# Substitutions in a minibinder against a Diaporthales nucleoside 2-deoxyribosyltransferase

The target was nucleoside 2-deoxyribosyltransferase from Diaporthales.

Target sequence: MASTPVAQVITPNDSDQQPHYPTRSIFLAGPTETRWREGFIAALKQRLTAVNITIFDPFQPRWDSTWTEDVDSDLRFAAQVNWELTHQDKATTVAVFFHADSKAPVSLLELGLCARSGKAVVGCELGYWKRGNVQAVCRRYAVPLADSLDGLADLAAEKLRESKA

Starting binder: GRRRYRRIFRDPRRRERVDPRNLDRFAEWLEEYLRKNGSVKAVDLVFTAQYFFPGATNDEAIEFAENAYEEVRRR

In silico complex, binder last:
Amino acid sequence: MASTPVAQVITPNDSDQQPHYPTRSIFLAGPTETRWREGFIAALKQRLTAVNITIFDPFQPRWDSTWTEDVDSDLRFAAQVNWELTHQDKATTVAVFFHADSKAPVSLLELGLCARSGKAVVGCELGYWKRGNVQAVCRRYAVPLADSLDGLADLAAEKLRESKA
Amino acid sequence: GRRRYRRIFRDPRRRERVDPRNLDRFAEWLEEYLRKNGSVKAVDLVFTAQYFFPGATNDEAIEFAENAYEEVRRR
Repeated sequence: MASTPVAQVITPNDSDQQPHYPTRSIFLAGPTETRWREGFIAALKQRLTAVNITIFDPFQPRWDSTWTEDVDSDLRFAAQVNWELTHQDKATTVAVFFHADSKAPVSLLELGLCARSGKAVVGCELGYWKRGNVQAVCRRYAVPLADSLDGLADLAAEKLRESKA
Repeated sequence: GRRRYRRIFRDPRRRERVDPRNLDRFAEWLEEYLRKNGSVKAVDLVFTAQYFFPGATNDEAIEFAENAYEEVRRR
């Protein structure tokens, strides 16, 4: 019963931080105000029927109003940001999602960090307020761009199939 | 060395999850850093903890950073 592919999910607080499939790995960048990552992970699993992957999901349920977004003074915030940057660097694919109803300023920063790397794929919904900038960046640096979460899952699955060392 | 920093993790099972050589190296780095700089900012402390303990969860890295700081400051 080993015919079902494995999608290992690692979040900042999971006890097993070692990626089991480091050469087929993906970081999920996108807005925190939209619960999109669970559906996206399910969509990836449906598309990757013969491939094992590691997913770096920055989900942080312990983030609350007591956190100060200041890397000089809040260890929790600094640890979260470092985890995100580290796993964006480690991943062989970075999926960046822009939901139409979000501002997502950190997601724009993350796109800027990975757009030239050859490993980014982008989903940007038609109503996203800075969609024109996202389109221009993706076109300039040959970043695959879809207009939906399902389209992003298609692009990510294709990239992950090709990510072999 | 290893016994010198045994209190860095309050939970012994967390201490078992880390390479003990990196406990010593992190503490030595922090001693020297504080000697040179007088203080340490959160970003430098926890980024360095995460560097020495790449298998640690964020909670473990924060605990490690806080406990190492307290241990080094006692000396």

All structures and outcomes described here were predicted by computation, and none was measured.

## The contact with target D72

The first mutant, K41->I, had reduced predicted binding relative to its parent, the starting design. From a binder loop, K41 had packed against target D72 and formed a salt bridge with it. Isoleucine kept the packing but could not pair with the charge, which probably contributed to the decline. Elsewhere, binder V43 gained target A78, while binder F47 lost A78 and binder Q50 lost target A79. The parent was retained, as it was whenever a mutant brought no improvement.

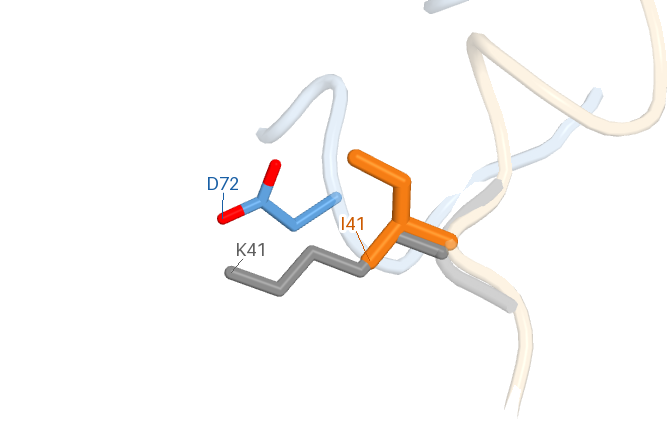
Binder K41->I beside target D72, with the old side chain in gray, the new one in orange and target residues in blue. Here and below, any dashes link polar atoms that lie close in one sampled model; some don't hold up in repeat predictions, and the text doesn't count them.

## Around the start of binder helix 5

T57->W was computed to be strongly unfavorable. The small threonine, in the loop leading into helix 5, had rested against target N13. The mutant could not be placed on the target with confidence, so its contacts are unknown, but an indole ring may have been too bulky for this turn.

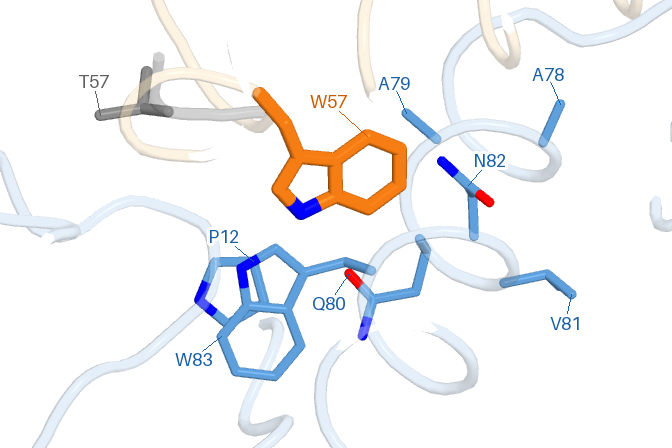
Binder T57->W, laid onto the parent's pose, with target P12 and A78 through W83.

With N58->T, predicted binding was essentially unchanged. At the start of helix 5, N58 had made a backbone-to-backbone hydrogen bond with target P12, packed against target P12, A79 and W83, and hydrogen-bonded to the A79 backbone. Threonine preserved all but the A79 bond and added one to target N13. Another small polar residue apparently served equally well.

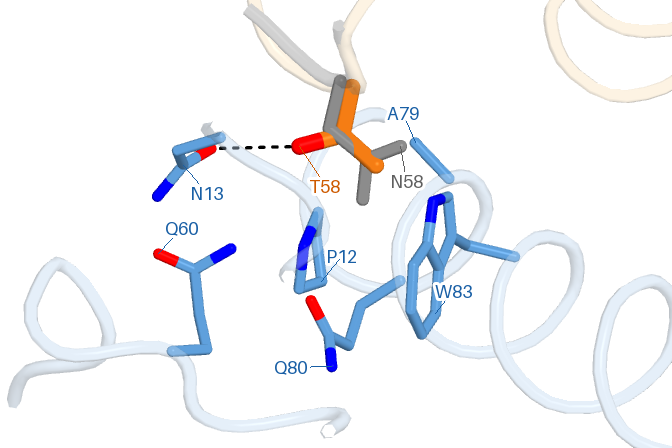
Binder N58->T among target P12, N13, Q60, A79, Q80 and W83.

N58->F, at the same position, reduced predicted binding. No reliable pose emerged. A phenyl ring cannot make the side-chain hydrogen bonds that asparagine and threonine offered, and it may also have overfilled the space between target P12 and A79.

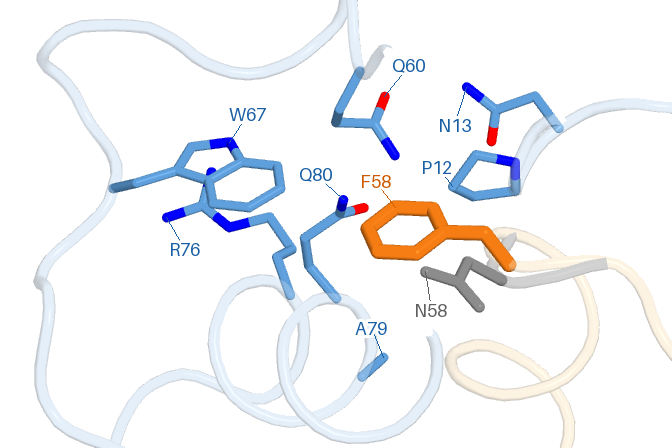
Binder N58->F with target P12, N13, Q60, W67, R76, A79 and Q80.

Predicted binding fell sharply with I62->Q. One turn along helix 5, the isoleucine had lain against target L75, R76 and A79. The mutant's placement was uncertain, but a polar amide would plausibly be a poor match for the largely nonpolar surface that isoleucine had covered.

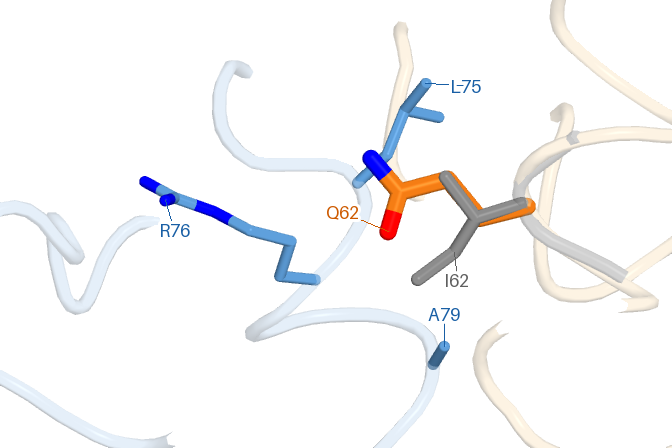
Binder I62->Q, superimposed on the parent's pose, near target L75, R76 and A79.

D59->S was computed to be neutral. D59, also in helix 5, had formed a salt bridge with target R62 and a hydrogen bond from its own backbone to target N13. Serine replaced these with a hydrogen bond to the same arginine, and binder R17 gained packing against target S15. The negative charge therefore seemed dispensable.

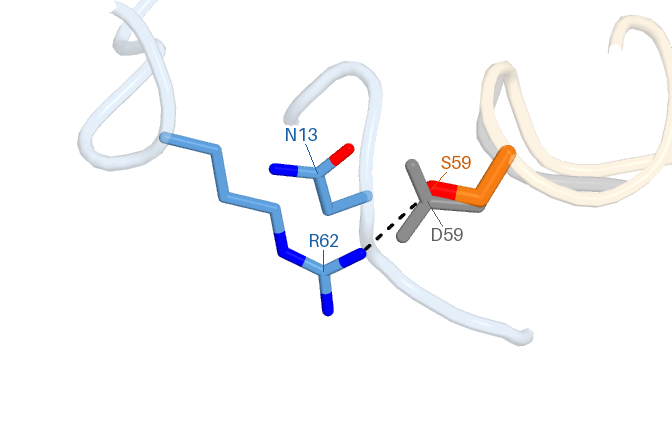
Binder D59->S next to target N13 and R62.

T57->D left predicted binding about where it had been. Aspartate kept threonine's contact with target N13 and also reached target Q17, while binder D59 gained a hydrogen bond to N13. A short polar side chain appeared to suit this loop, although the added contacts brought no net benefit.

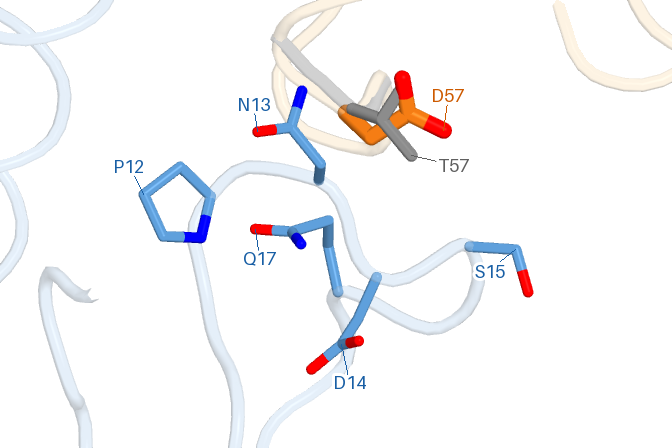
Binder T57->D alongside target P12, N13, D14, S15 and Q17.

## The face against target L75 to N82

L45->D was computed to be highly unfavorable. In binder helix 4, L45 had packed against target L75, and the mutant had no dependable pose. The likely cost was exchanging a leucine-to-leucine contact for a carboxylate, which is expensive to shield from water. Aspartate is also a poorer helix former.

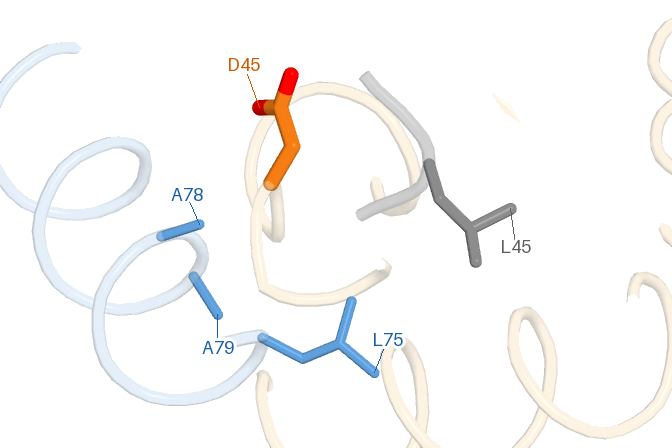
Binder L45->D, placed on the parent's pose, with target L75, A78 and A79.

The mutant I62->F showed a large reduction in predicted binding. Isoleucine's fit against target L75, R76 and A79 gave way to an uncertain binding mode. Since phenylalanine is also hydrophobic, the result suggested that size and shape mattered here as well as polarity.

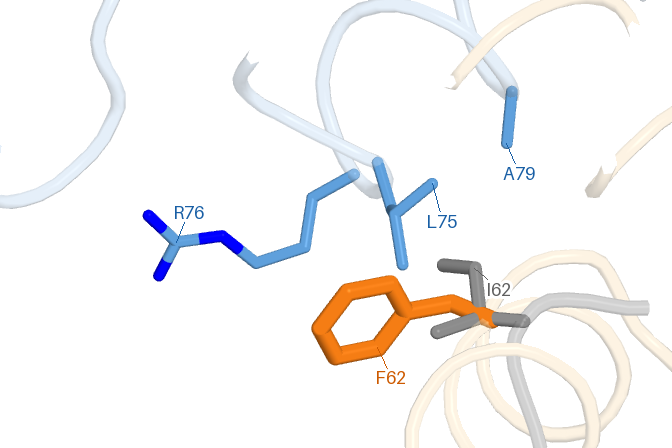
Binder I62->F near target L75, R76 and A79.

For F47->N, predicted binding hardly moved. The helix 4 phenylalanine had packed against target A78 and N82, whereas asparagine touched only N82 and hydrogen-bonded to it. Binder V43 picked up A78, but binder V46 lost target L75 and binder Q50 lost target A79. The aromatic ring was apparently not essential.

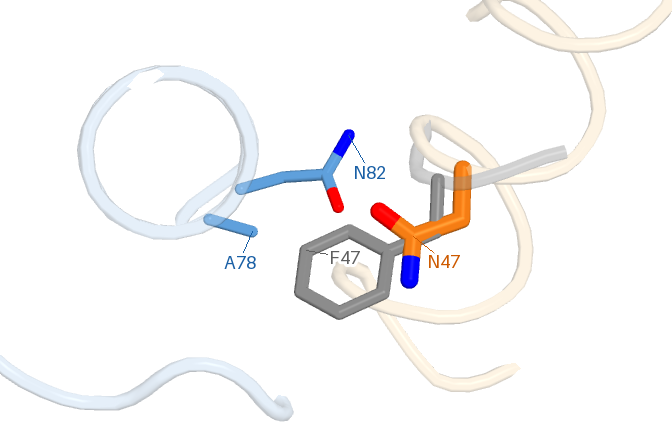
Binder F47->N facing target A78 and N82.

F47->G greatly improved predicted binding. Glycine gave up the ring's packing against target A78 and N82 and only grazed N82. Binder V43 gained A78, and binder Q50 stopped packing against N82. These contacts did not explain the gain, particularly as V43 had also reached A78 in mutants that were no better. Perhaps removing the side chain let helix 4 settle against the target in a way that neither phenylalanine nor asparagine allowed. This mutant became the parent.

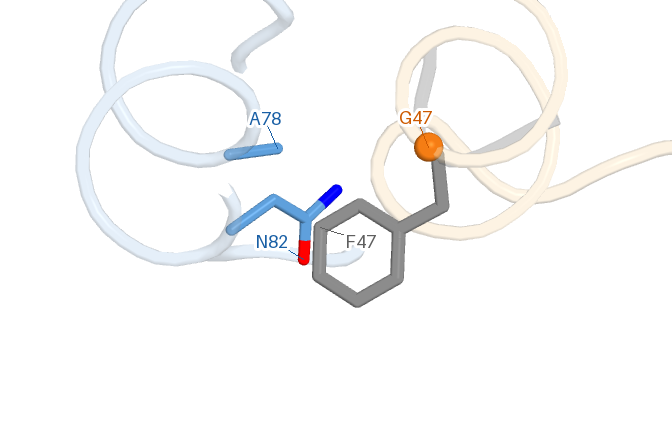
Binder F47->G facing target A78 and N82.

On that background, I62->V was computed to be favorable. Valine, shorter by one carbon but still branched and nonpolar, kept target L75 and R76 and let go of A79. Binder A65 now packed against L75, suggesting that the smaller residue allowed helix 5 to approach more closely. The substitution was carried forward, giving a parent with G47 and V62.

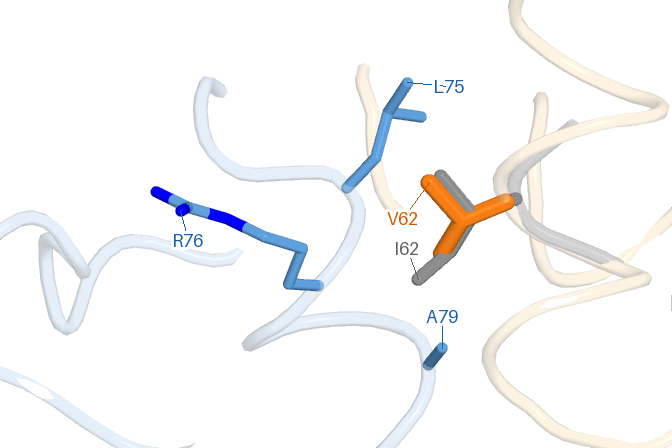
Binder I62->V with target L75, R76 and A79.

## Binder helix 1

R6->D made no appreciable difference to predicted binding. Neither the arginine nor the aspartate had a persistent contact with the target, which probably explains why a full charge reversal was tolerated.

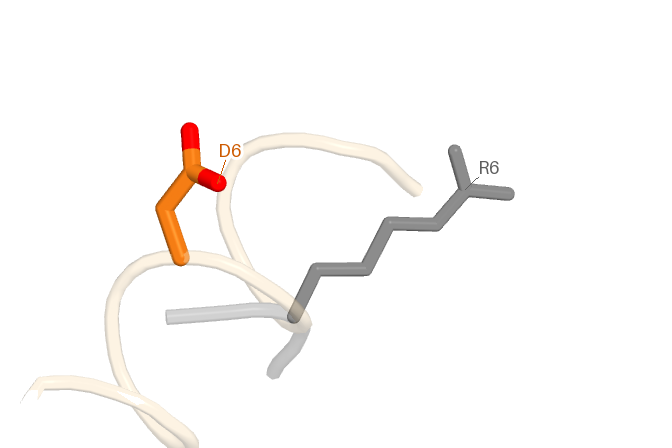
Binder R6->D, with the parent laid onto the mutant's pose and no target residue near enough to draw.

## Binder helices 4 and 5 and their connecting loop

Predicted binding was greatly reduced by V62->A. Like valine, alanine touched target L75 and R76. Binder N58 gained a hydrogen bond to target Q80, and binder D59 lost its packing against target N13. Those shifts did not readily account for so large a drop. A lone methyl group may have left the site underfilled, making valine the best compromise among the side chains tried.

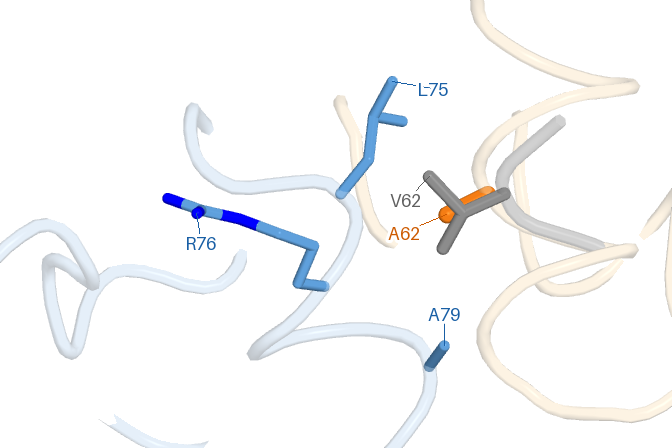
Binder V62->A with target L75, R76 and A79.

V46->W was also computed to be strongly unfavorable. In the parent, this helix 4 valine sat against target A78 and A79, and with tryptophan no convincing pose was found. Alanines let a partner helix come very close, so there was probably no room for an indole.

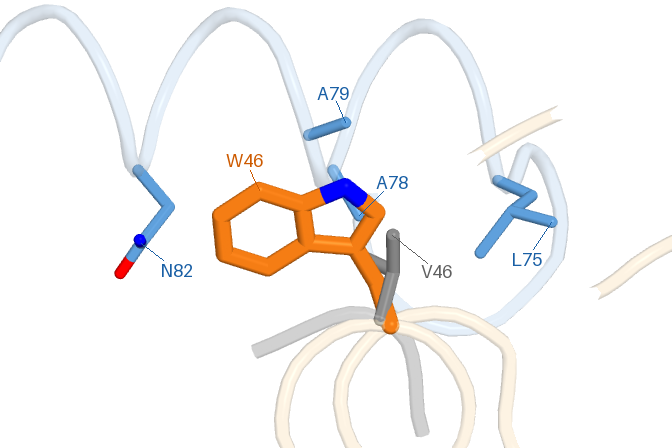
Binder V46->W near target L75, A78, A79 and N82.

The substitution D59->P left predicted binding roughly unchanged. Proline kept aspartate's packing against target N13 and R62 but lost the salt bridge to that arginine and, having no amide hydrogen, the backbone bond to N13. Binder N58 lost its backbone bond to N13 as well. Proline often fits the first turn of a helix, which may have offset these losses.

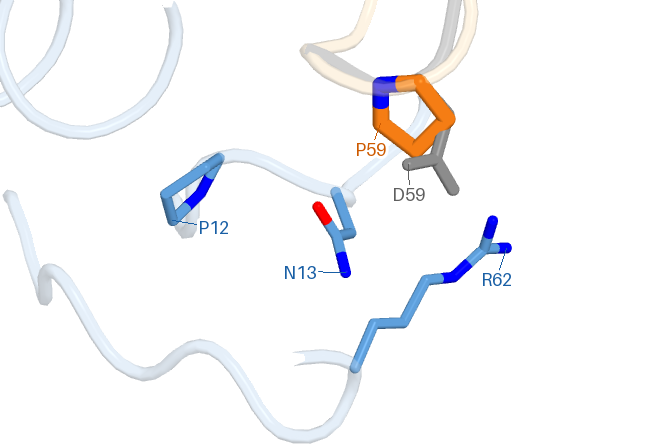
Binder D59->P beside target P12, N13 and R62.

A56->M had no clear effect on predicted binding. From the loop before helix 5, alanine only brushed target Q17, and the longer methionine did no more. The extra nonpolar surface seemingly found nothing on the target to cover.

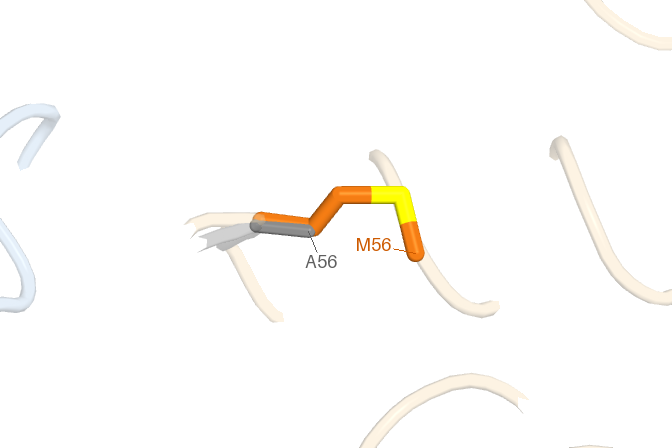
Binder A56->M, with no target residue close enough to be shown.

## The resulting design

The best design overall carried F47->G and I62->V. Its predicted binding was far better than that of the starting binder, and its interface was modelled with confidence.

Final binder: GRRRYRRIFRDPRRRERVDPRNLDRFAEWLEEYLRKNGSVKAVDLVGTAQYFFPGATNDEAVEFAENAYEEVRRR

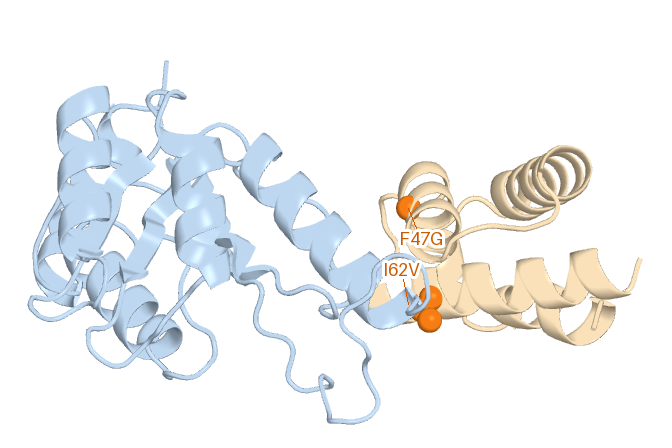
The whole final complex, with the target in pale blue, the binder in pale orange and the side chains that differ from the start as orange spheres.

## What the target wants from a binder

The predictions favored a close, compact, nonpolar fit against the target helix bearing L75, R76, A78 and A79. Binder L45, V46 and V62 carried this contact, joined by A65 and E66 against L75. Position 62 was especially selective: valine was preferred to isoleucine, while alanine, glutamine and phenylalanine all fared much worse than their parents. At binder position 47, facing target N82, glycine did far better than either side chain tried.

Around that core, the predictions favored keeping binder K41 paired with target D72, and small polar residues at binder positions 57 and 58, near target P12 and N13. The modelled interface also used backbone hydrogen bonds from binder A42 and V43 to target D72 and V71, hydrogen bonds from binder Q50 to target A79 and N82, and one from binder R17 to target S15, though none of these binder residues was varied. Binder positions 6, 56 and 59 tolerated the substitutions tried without gaining from them.

The changes to avoid, according to the predictions, were aromatic bulk at binder positions 46, 57, 58 and 62, a charged or polar group in place of the aliphatic residues at 45 and 62, and trimming position 62 below the size of valine.